# Fitting an antibody to the charged face of a C2 domain

A binder for this site had to satisfy scattered positive and negative charges while also covering the methionine, leucine, valine and aromatic side chains between them. Covering a greasy patch is generally favorable, but burying a charge without a partner is costly. The target was a C2 domain-containing protein from Percomorphaceae, possibly a single domain of it, and the binder was an antibody Fv.

Target sequence: NQPSIPLISIHLKLSLATLKVFQLYAEGLYGDKWTQTDGSVQVKYGNQIKNTIIISNNNNPKWKETFEFGPISINMKDKLVFSVYDEDTYWNSDLLGKCSFDLHNGKVTDSCMFDYGTFFFSYIVDVMLI

Starting design: VH: EVQLVESGGGLVKPGGSLRLSCAASGYTFSDHLMHWVRQAPGKGLEWIGYISPRNGLPHYNEKFKTRFTISVDKAKNSAYLQMNSLRAEDTAVYYCTRMYGYKSRSTYWGQGTLVTVSS VL: DIQMTQSPSSLSASVGDRVTITCRASEDIDGDLAWYQQKPGKVPKLLIYDASKLQTGVPSRFSGTGSGTDYTLTISSLQPEDVATYFCQQTFSRSRTFGQGTKLEIK

Folding the sequences together gives this model.
């Protein structure tokens, strides 16, 4: 019982790429204040949004998540956007900082400074032509 | 009170170099980015770059990246703009500024220092 | 770097007029846009942040709208003290680029 398949049209989307985001951490989120941060990170690429867990009571959190976005367009027109929050018990999140980056093929490690503290990240883009 | 005071402007010939200074007071210097912005006479604002005083790392407008260097001296609460290979189009008033952020909406600008690049 | 294009470059209007200034970003800036007012001989003053939020002390005749790449500053009823050059600035990327400015004059 074999279907008759006319010539399979393979639309080579010229752009098969994967995006992996990892090594998310921050330092000095509240500077020299005595209140501790309940920190989380939102990572956005295109229409995809991923969130870390909340690390409670830590002004220098290191998030263990690795996020995979893919497949993504090889033209990489969207920005990789990080938003770092101080979460509250009532869902009253305070945005501590936001930054955006163009993607580049390969591995990138970079950072951005907020009013208080600095956020660090790495990502890898692997581009595959089929 | 927050004060930003630029200095080091003056007349310089094309191809020359000049270092501008920005002395900051009235706040914890390491807590806020310091930006450099210029304005040619009768023209608009042009963002040059910023520096984090905490870690000394700058970020530049691509236009200036090869000729201008931003640095800090934490002991003196000061930021600097080193400008090399100056051209006539670099004639402008140069400001240091503490721009608003997500946690603080206050902005502070110095009075600016004039740089004139002319034969 | 993200380029910001303002329109018009200059404009003249009468007291009481509704004035509209536009700012277009070369790419989506997610509403991270500020508007500044610079009166002659003065340093710039923040009017609007996050595209639409009025800074403390700014008169309510100023408002901001927009999303994506297109943003608008509106003065609902122009006053003589509003003579100034107006700048937009994107704050989405680490490069905090300005538009080229719009000079507003009274007829």
């Amino acid at each position: 019982n074999q279907p008759s398949i006319p010539l399979i049209s393979i639309h080579l989307k010229l752009s098969l790429a994967t995006l992996k985001v990892f090594q998310l951490y921050a330092e000095g989120l509240y500077g020299d204040k005595w209140t501790q941060t309940d920190g989380s990170v939102q990572v956005k690429y295109g229409n995809q949004i991923k969130n870390t867990i909340i690390i409670s009571n830590n002004n220098n959190p290191k998030w263990k998540e690795t996020f995979e976005f893919g497949p993504i367009s090889i033209n990489m027109k969207d920005k990789l956007v990080f938003s770092v929050y101080d979460e509250d018990t009532y869902w009253n999140s305070d945005l501590l900082g936001k930054c955006s980056f163009d993607l580049h093929n390969g591995k990138v490690t970079d950072s951005c400074m907020f009013d208080y503290g600095t956020f660090f990240f790495s990502y890898i883009v692997d581009v595959m032509l089929i | 009170e927050v004060q930003l005071v630029e200095s080091g402007g003056g007349l310089v010939k094309p191809g020359g170099s000049l270092r501008l200074s920005c002395a900051a007071s009235g706040y914890t210097f390491s807590d806020h980015l310091m930006h450099w912005v210029r304005q040619a006479p009768g023209k608009g604002l042009e963002w040059i770059g910023y520096i984090s005083p905490r870690n000394g790392l700058p970020h530049y407008n691509e236009k200036f990246k090869t000729r201008f260097t931003i640095s800090v001296d934490k002991a003196k609460n000061s930021a600097y703009l080193q400008m090399n290979s100056l051209r006539a189009e670099d004639t402008a008033v140069y400001y240091c500024t503490r721009m608003y952020g997500y946690k603080s909406r206050s902005t502070y600008w110095g009075q600016g220092t004039l740089v004139t690049v002319s034969s | 770097d993200i380029q910001m294009t303002q329109s018009p470059s200059s404009l003249s209007a009468s007291v009481g007029d509704r004035v509209t200034i536009t700012c277009r970003a070369s790419e989506d800036i997610d509403g991270d846009l500020a508007w500044y007012q610079q009166k002659p001989g003065k340093v710039p003053k923040l009017l609007i942040y996050d595209a639409s939020k009025l800074q403390t002390g700014v008169p309510s005749r100023f408002s901001g709208t927009g999303s994506g790449t297109d943003y608008t500053l509106t003065i609902s009823s122009l006053q003589p003290e509003d003579v100034a050059t107006y700048f937009c600035q994107q704050t989405f990327s680490r490069s905090r680029t300005f538009g080229q400015g719009t000079k507003l004059e009274i007829k």

All structures were modelled, and computation alone decided whether a change strengthened, weakened or preserved binding. Residues are numbered sequentially along each chain, with binder positions marked VH or VL.

In the starting model, VH lay against target residues Leu95 to Lys98 and Met113 to Tyr116. VL formed salt bridges with target Lys79, Lys98 and Asp110. Each mutant was made from, and compared with, the best design so far, called the reference.

## The first heavy-chain loop and the light-chain loops

The first mutant was VH D31P + L33E, in CDR-H1, where Asp31 had rested on target Tyr116 and Leu33 on target Met113. It underperformed badly in silico, and the starting design remained the reference. No reliable binding pose emerged. Proline could have strained the loop, or glutamate could have been unwelcome beside the methionine and the acidic target Asp115, but the effects could not be separated.

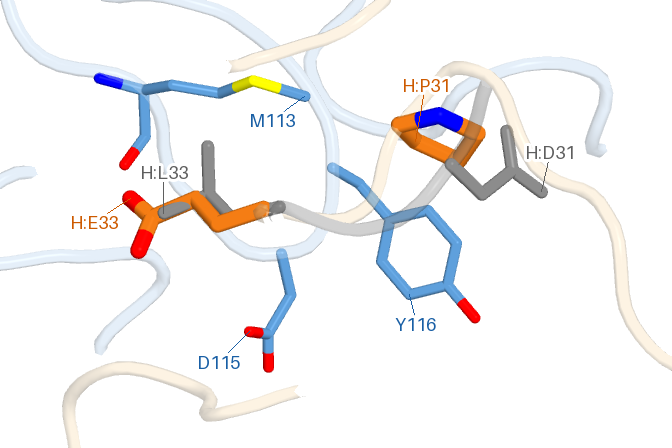
VH D31P + L33E is overlaid on the earlier pose near target Met113, Asp115 and Tyr116, with old side chains gray, new ones orange and target residues blue. Here and below, any dashes link polar atoms that lie close in one sampled model; the discussion ignores those that don't recur across predictions.

VL F92K replaced a CDR-L3 phenylalanine that lay against target Lys79, Val81 and Ser100 and made a backbone hydrogen bond to Ser100. This replacement was expected to hurt severely and was dropped. The model could not place the mutant with confidence, plausibly because it had lost a nonpolar ring and brought a positive charge near target Lys79 and Lys98.

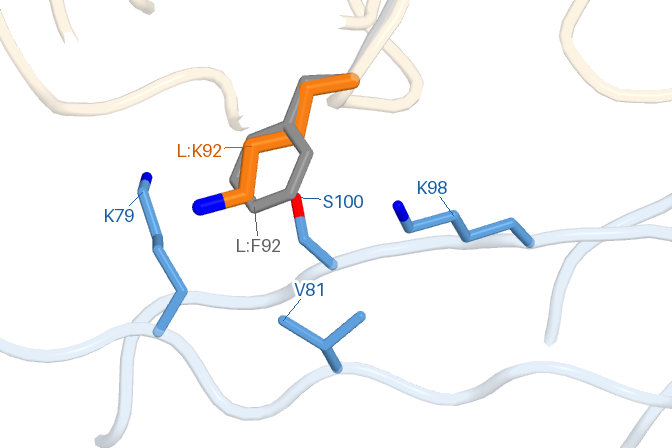
VL F92K is superimposed on the earlier pose beside target Lys79, Val81, Lys98 and Ser100.

In VL I29V + S93T, Ile29 of CDR-L1 had no persistent target contact, and Ser93 of CDR-L3 only grazed target Ser100. The pair outperformed the starting design in silico and became the reference. VL Val29 still made no lasting contact, while VL Thr93 packed against target Lys79. Threonine's extra methyl may have suited the lysine's hydrocarbon stem, although the valine could have contributed through loop shape.

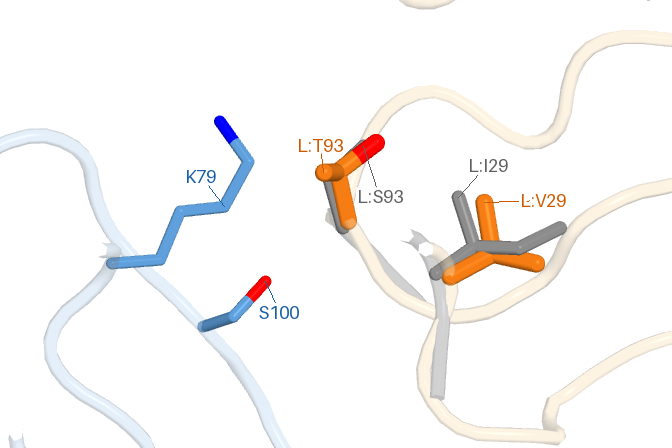
VL S93T + I29V is shown with target Lys79 and Ser100.

VH D31K reversed the charge of the residue resting on target Tyr116. Predicted binding was essentially unchanged, so the reference was kept. The lysine leaned on the same ring, suggesting that this contact did not require a particular charge.

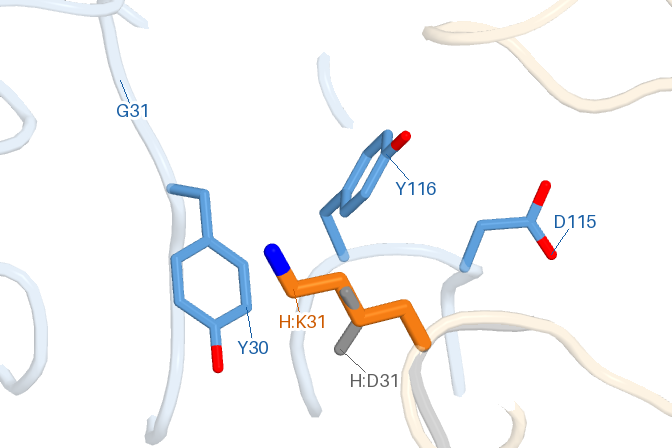
VH D31K appears near target Tyr30, Gly31, Asp115 and Tyr116.

## CDR-H3 and its partners along the target strands

VH S52N + Y102R altered a CDR-H2 serine touching target Met113 and a CDR-H3 tyrosine lying across target Leu95, Gly97 and Lys98. The mutant underperformed in silico and was set aside. It adopted a different pose, in which VH Asn52 hydrogen-bonded to target Tyr30 and touched Tyr116, while VH Arg102 met target Leu96. These new contacts apparently did not compensate for losing the original fit.

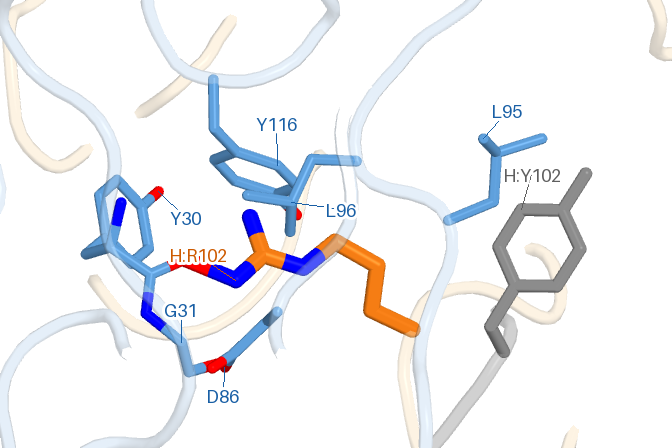
VH Y102R is shown with the old binder laid onto the new pose, near target Tyr30, Asp86, Leu95, Leu96 and Tyr116.

Next came VH K103S + VL D32L. In the reference, VH Lys103 packed against target Tyr30, Leu96 and Tyr116 and hydrogen-bonded to Tyr30, while VL Asp32 formed a salt bridge with target Lys98. The combination was expected to hurt greatly and was discarded. It gave no dependable pose. Serine lacks lysine's reach and leucine cannot pair with a charge, so either loss could have been responsible.

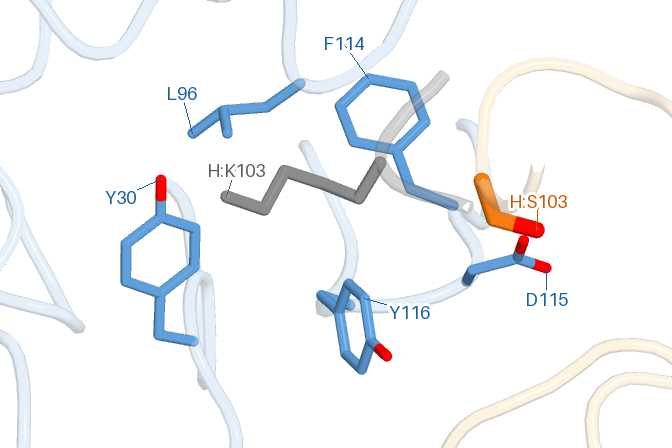
VH K103S is placed on the earlier pose among target Tyr30, Leu96, Phe114, Asp115 and Tyr116.

VH L33R + Y102T changed a leucine that now only brushed target Met113, Phe114 and Asp115, together with the tyrosine spanning target Leu95, Gly97 and Lys98. It underperformed by a wide margin in silico, leaving the reference in place. Its position on the target was unresolved. Arginine may have crowded the interface, and threonine was probably too small to cover the same stretch of strand.

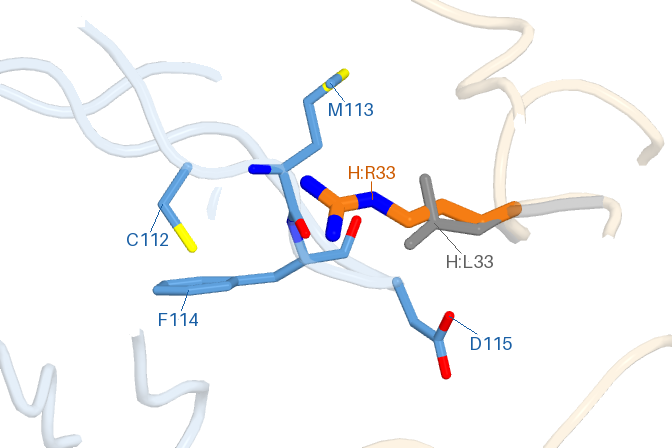
VH L33R is overlaid on the earlier pose next to target Cys112, Met113, Phe114 and Asp115.

## The aromatic contacts of CDR-L3 and CDR-H3

In VH Y100N + VL F92Q, the tyrosine had no regular target contact, whereas the phenylalanine touched target Lys79, Val81, Lys98 and Ser100. These replacements were expected to hurt and were not retained. VL Gln92 kept target Lys79 and Ser100, including the backbone hydrogen bond, but lost Val81 and Lys98. VH Asn100 made no stable contact, and VH Tyr102 gained a backbone hydrogen bond to target Asp115. Reduced nonpolar packing was one possible cause, and disturbed support for CDR-H3 another.

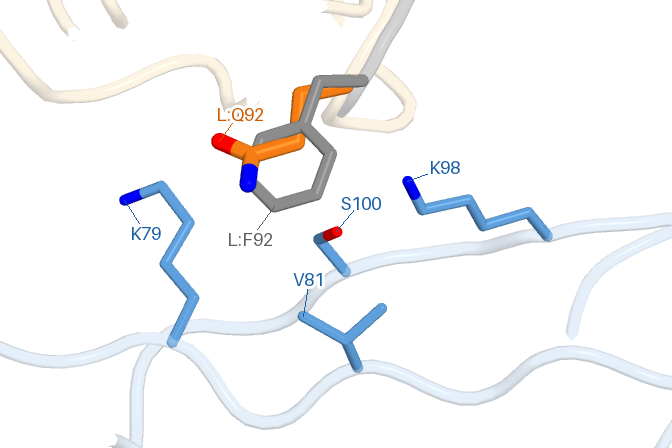
VL F92Q is drawn against target Lys79, Val81, Lys98 and Ser100.

VH D31N + VL F92Y neutralized the aspartate on target Tyr116 and added a hydroxyl to the ring between target Lys79, Val81, Lys98 and Ser100. This mutant underperformed in silico, and the reference stood. VH Asn31 only skimmed target Met113 through Tyr116. VL Tyr92 preserved the phenylalanine's contacts except for target Lys98. The hydroxyl may have fitted poorly, but it was never tested alone.

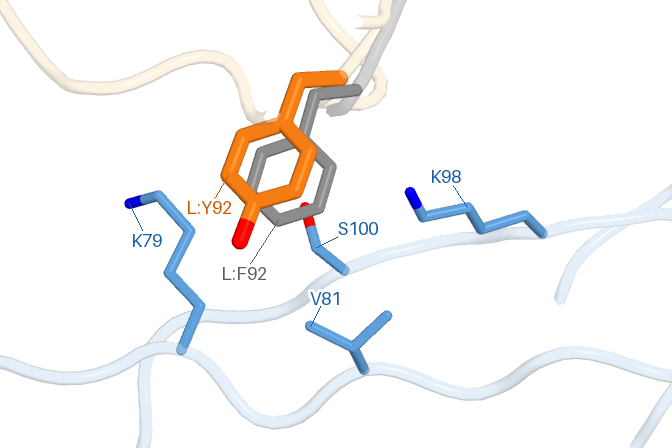
VL F92Y sits beside target Lys79, Val81, Lys98 and Ser100.

VH Y102D exchanged the ring over target Leu95, Gly97 and Lys98 for a short acid. In silico it underperformed heavily and was rejected. The aspartate touched target Gly97 and hydrogen-bonded to the Lys98 backbone, but lost Leu95, while VH Lys103 picked up target Gly31. Broad coverage of the strand seemed to matter more than an added polar bond.

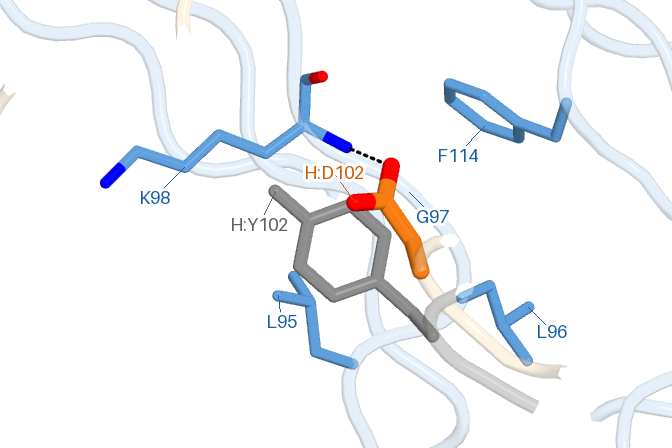
VH Y102D is shown near target Leu95, Leu96, Gly97, Lys98 and Phe114.

VH Y102F + VL D32E removed the hydroxyl from that same ring and lengthened the acid paired with target Lys98. The pair was expected to hurt severely and was not carried forward. No trustworthy pose was obtained despite the conservative chemistry. The earlier contacts did not reveal whether the hydroxyl, the acid's length or both mattered.

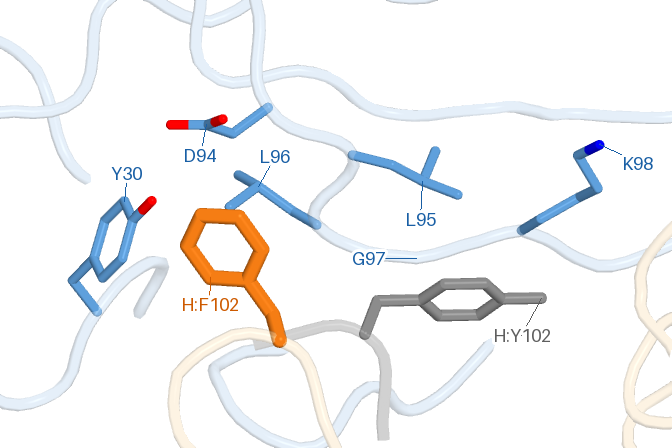
VH Y102F is superimposed on the earlier pose near target Tyr30 and Asp94 through Lys98.

## The heavy chain around target Met113 and Asp115

VH S52N, this time alone, enlarged the serine touching target Met113. It underperformed in silico, so serine stayed. Asparagine still touched the methionine, and VH Tyr102 and Lys103 gained a backbone hydrogen bond and a packing contact, respectively, with target Asp115. The contacts did not explain the decline.

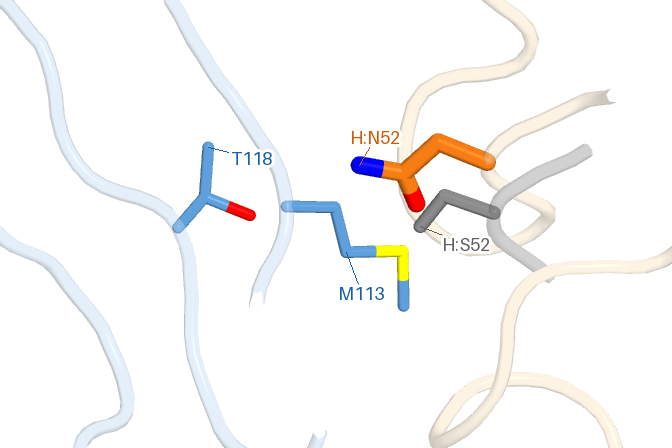
VH S52N is pictured with target Met113 and Thr118.

VH G101S added a side chain to a CDR-H3 glycine that had scarcely reached target Asp115. The mutant outperformed the reference in silico and took its place. The serine hydrogen-bonded to Asp115, as now did VH His32 and the backbone of VH Leu33. A small donor apparently helped organize CDR-H1 and CDR-H3 around the target's acid.

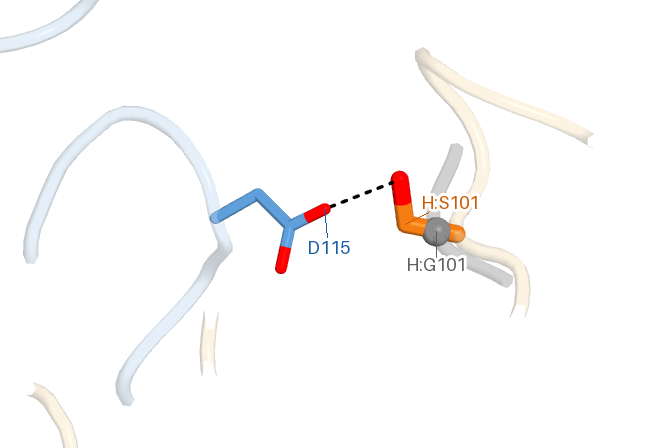
VH G101S is shown facing target Asp115.

VH D31N + P58S combined replacement of the aspartate on target Tyr116 with that of a CDR-H2 proline only marginally touching target Met113. It was expected to help and became the new reference. VH Asn31 still rested on Tyr116, and VH Ser58 remained peripheral, so the contacts offered no clear explanation. Removing a negative charge near target Asp115 or relaxing CDR-H2 might have contributed. Because VH D31N had also appeared in an underperforming pair, it could not be credited by itself.

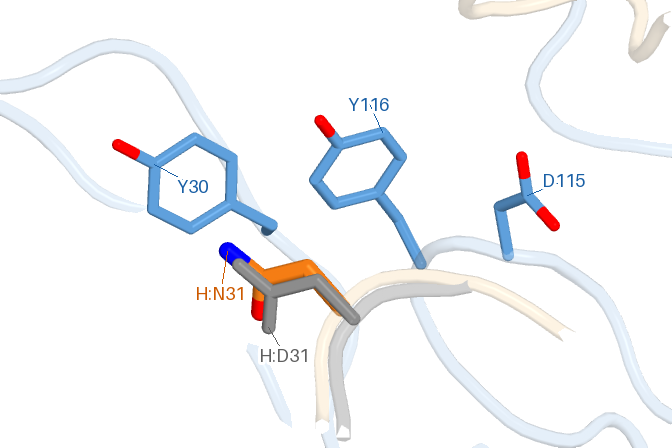
VH D31N is drawn near target Tyr30, Asp115 and Tyr116.

## The assembled interface

The best design carried VH D31N + P58S + G101S and VL I29V + S93T. It far outperformed the starting design in silico, and its interface was predicted with confidence.

Final design: VH: EVQLVESGGGLVKPGGSLRLSCAASGYTFSNHLMHWVRQAPGKGLEWIGYISPRNGLSHYNEKFKTRFTISVDKAKNSAYLQMNSLRAEDTAVYYCTRMYSYKSRSTYWGQGTLVTVSS VL: DIQMTQSPSSLSASVGDRVTITCRASEDVDGDLAWYQQKPGKVPKLLIYDASKLQTGVPSRFSGTGSGTDYTLTISSLQPEDVATYFCQQTFTRSRTFGQGTKLEIK

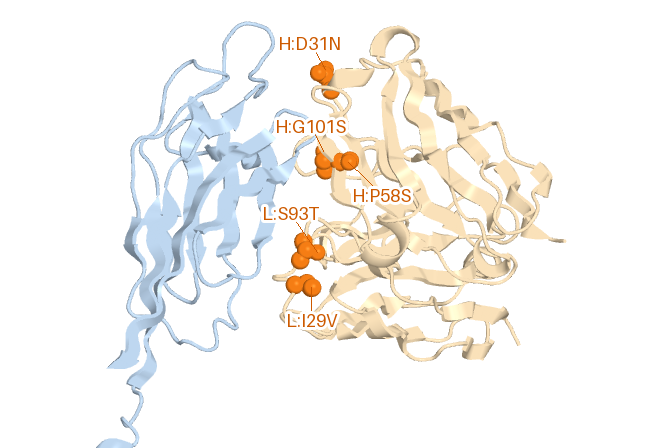
The whole final complex shows the target in pale blue, the binder in pale orange and side chains differing from the start as orange spheres.

The predictions favored hydrogen-bond donors around target Asp115, supplied by VH Ser101, His32 and the Leu33 backbone. They favored ring coverage from VH Tyr102 over target Leu95, Gly97 and Lys98, and from VL Phe92 over target Lys79, Val81 and Ser100. Target Met113 was enclosed by VH Leu33, Tyr50, Leu57 and the small Ser52, while the long VH Lys103 reached target Leu96 and Tyr116.

The preferred models also kept complementary charges: VL Asp30 and Asp32 with target Lys98, VL Glu27 with target Lys79 (also touched by VL Thr93), and VL Arg94 with target Asp110. VH position 31 tolerated either charge.

The clearest things to avoid, by these predictions, were lysine at VL 92, aspartate at VH 102 and asparagine at VH 52. Charged residues at VH 33, a shortened VH 103 and changes to VL Asp32 also warranted caution, though each was tested only alongside another replacement.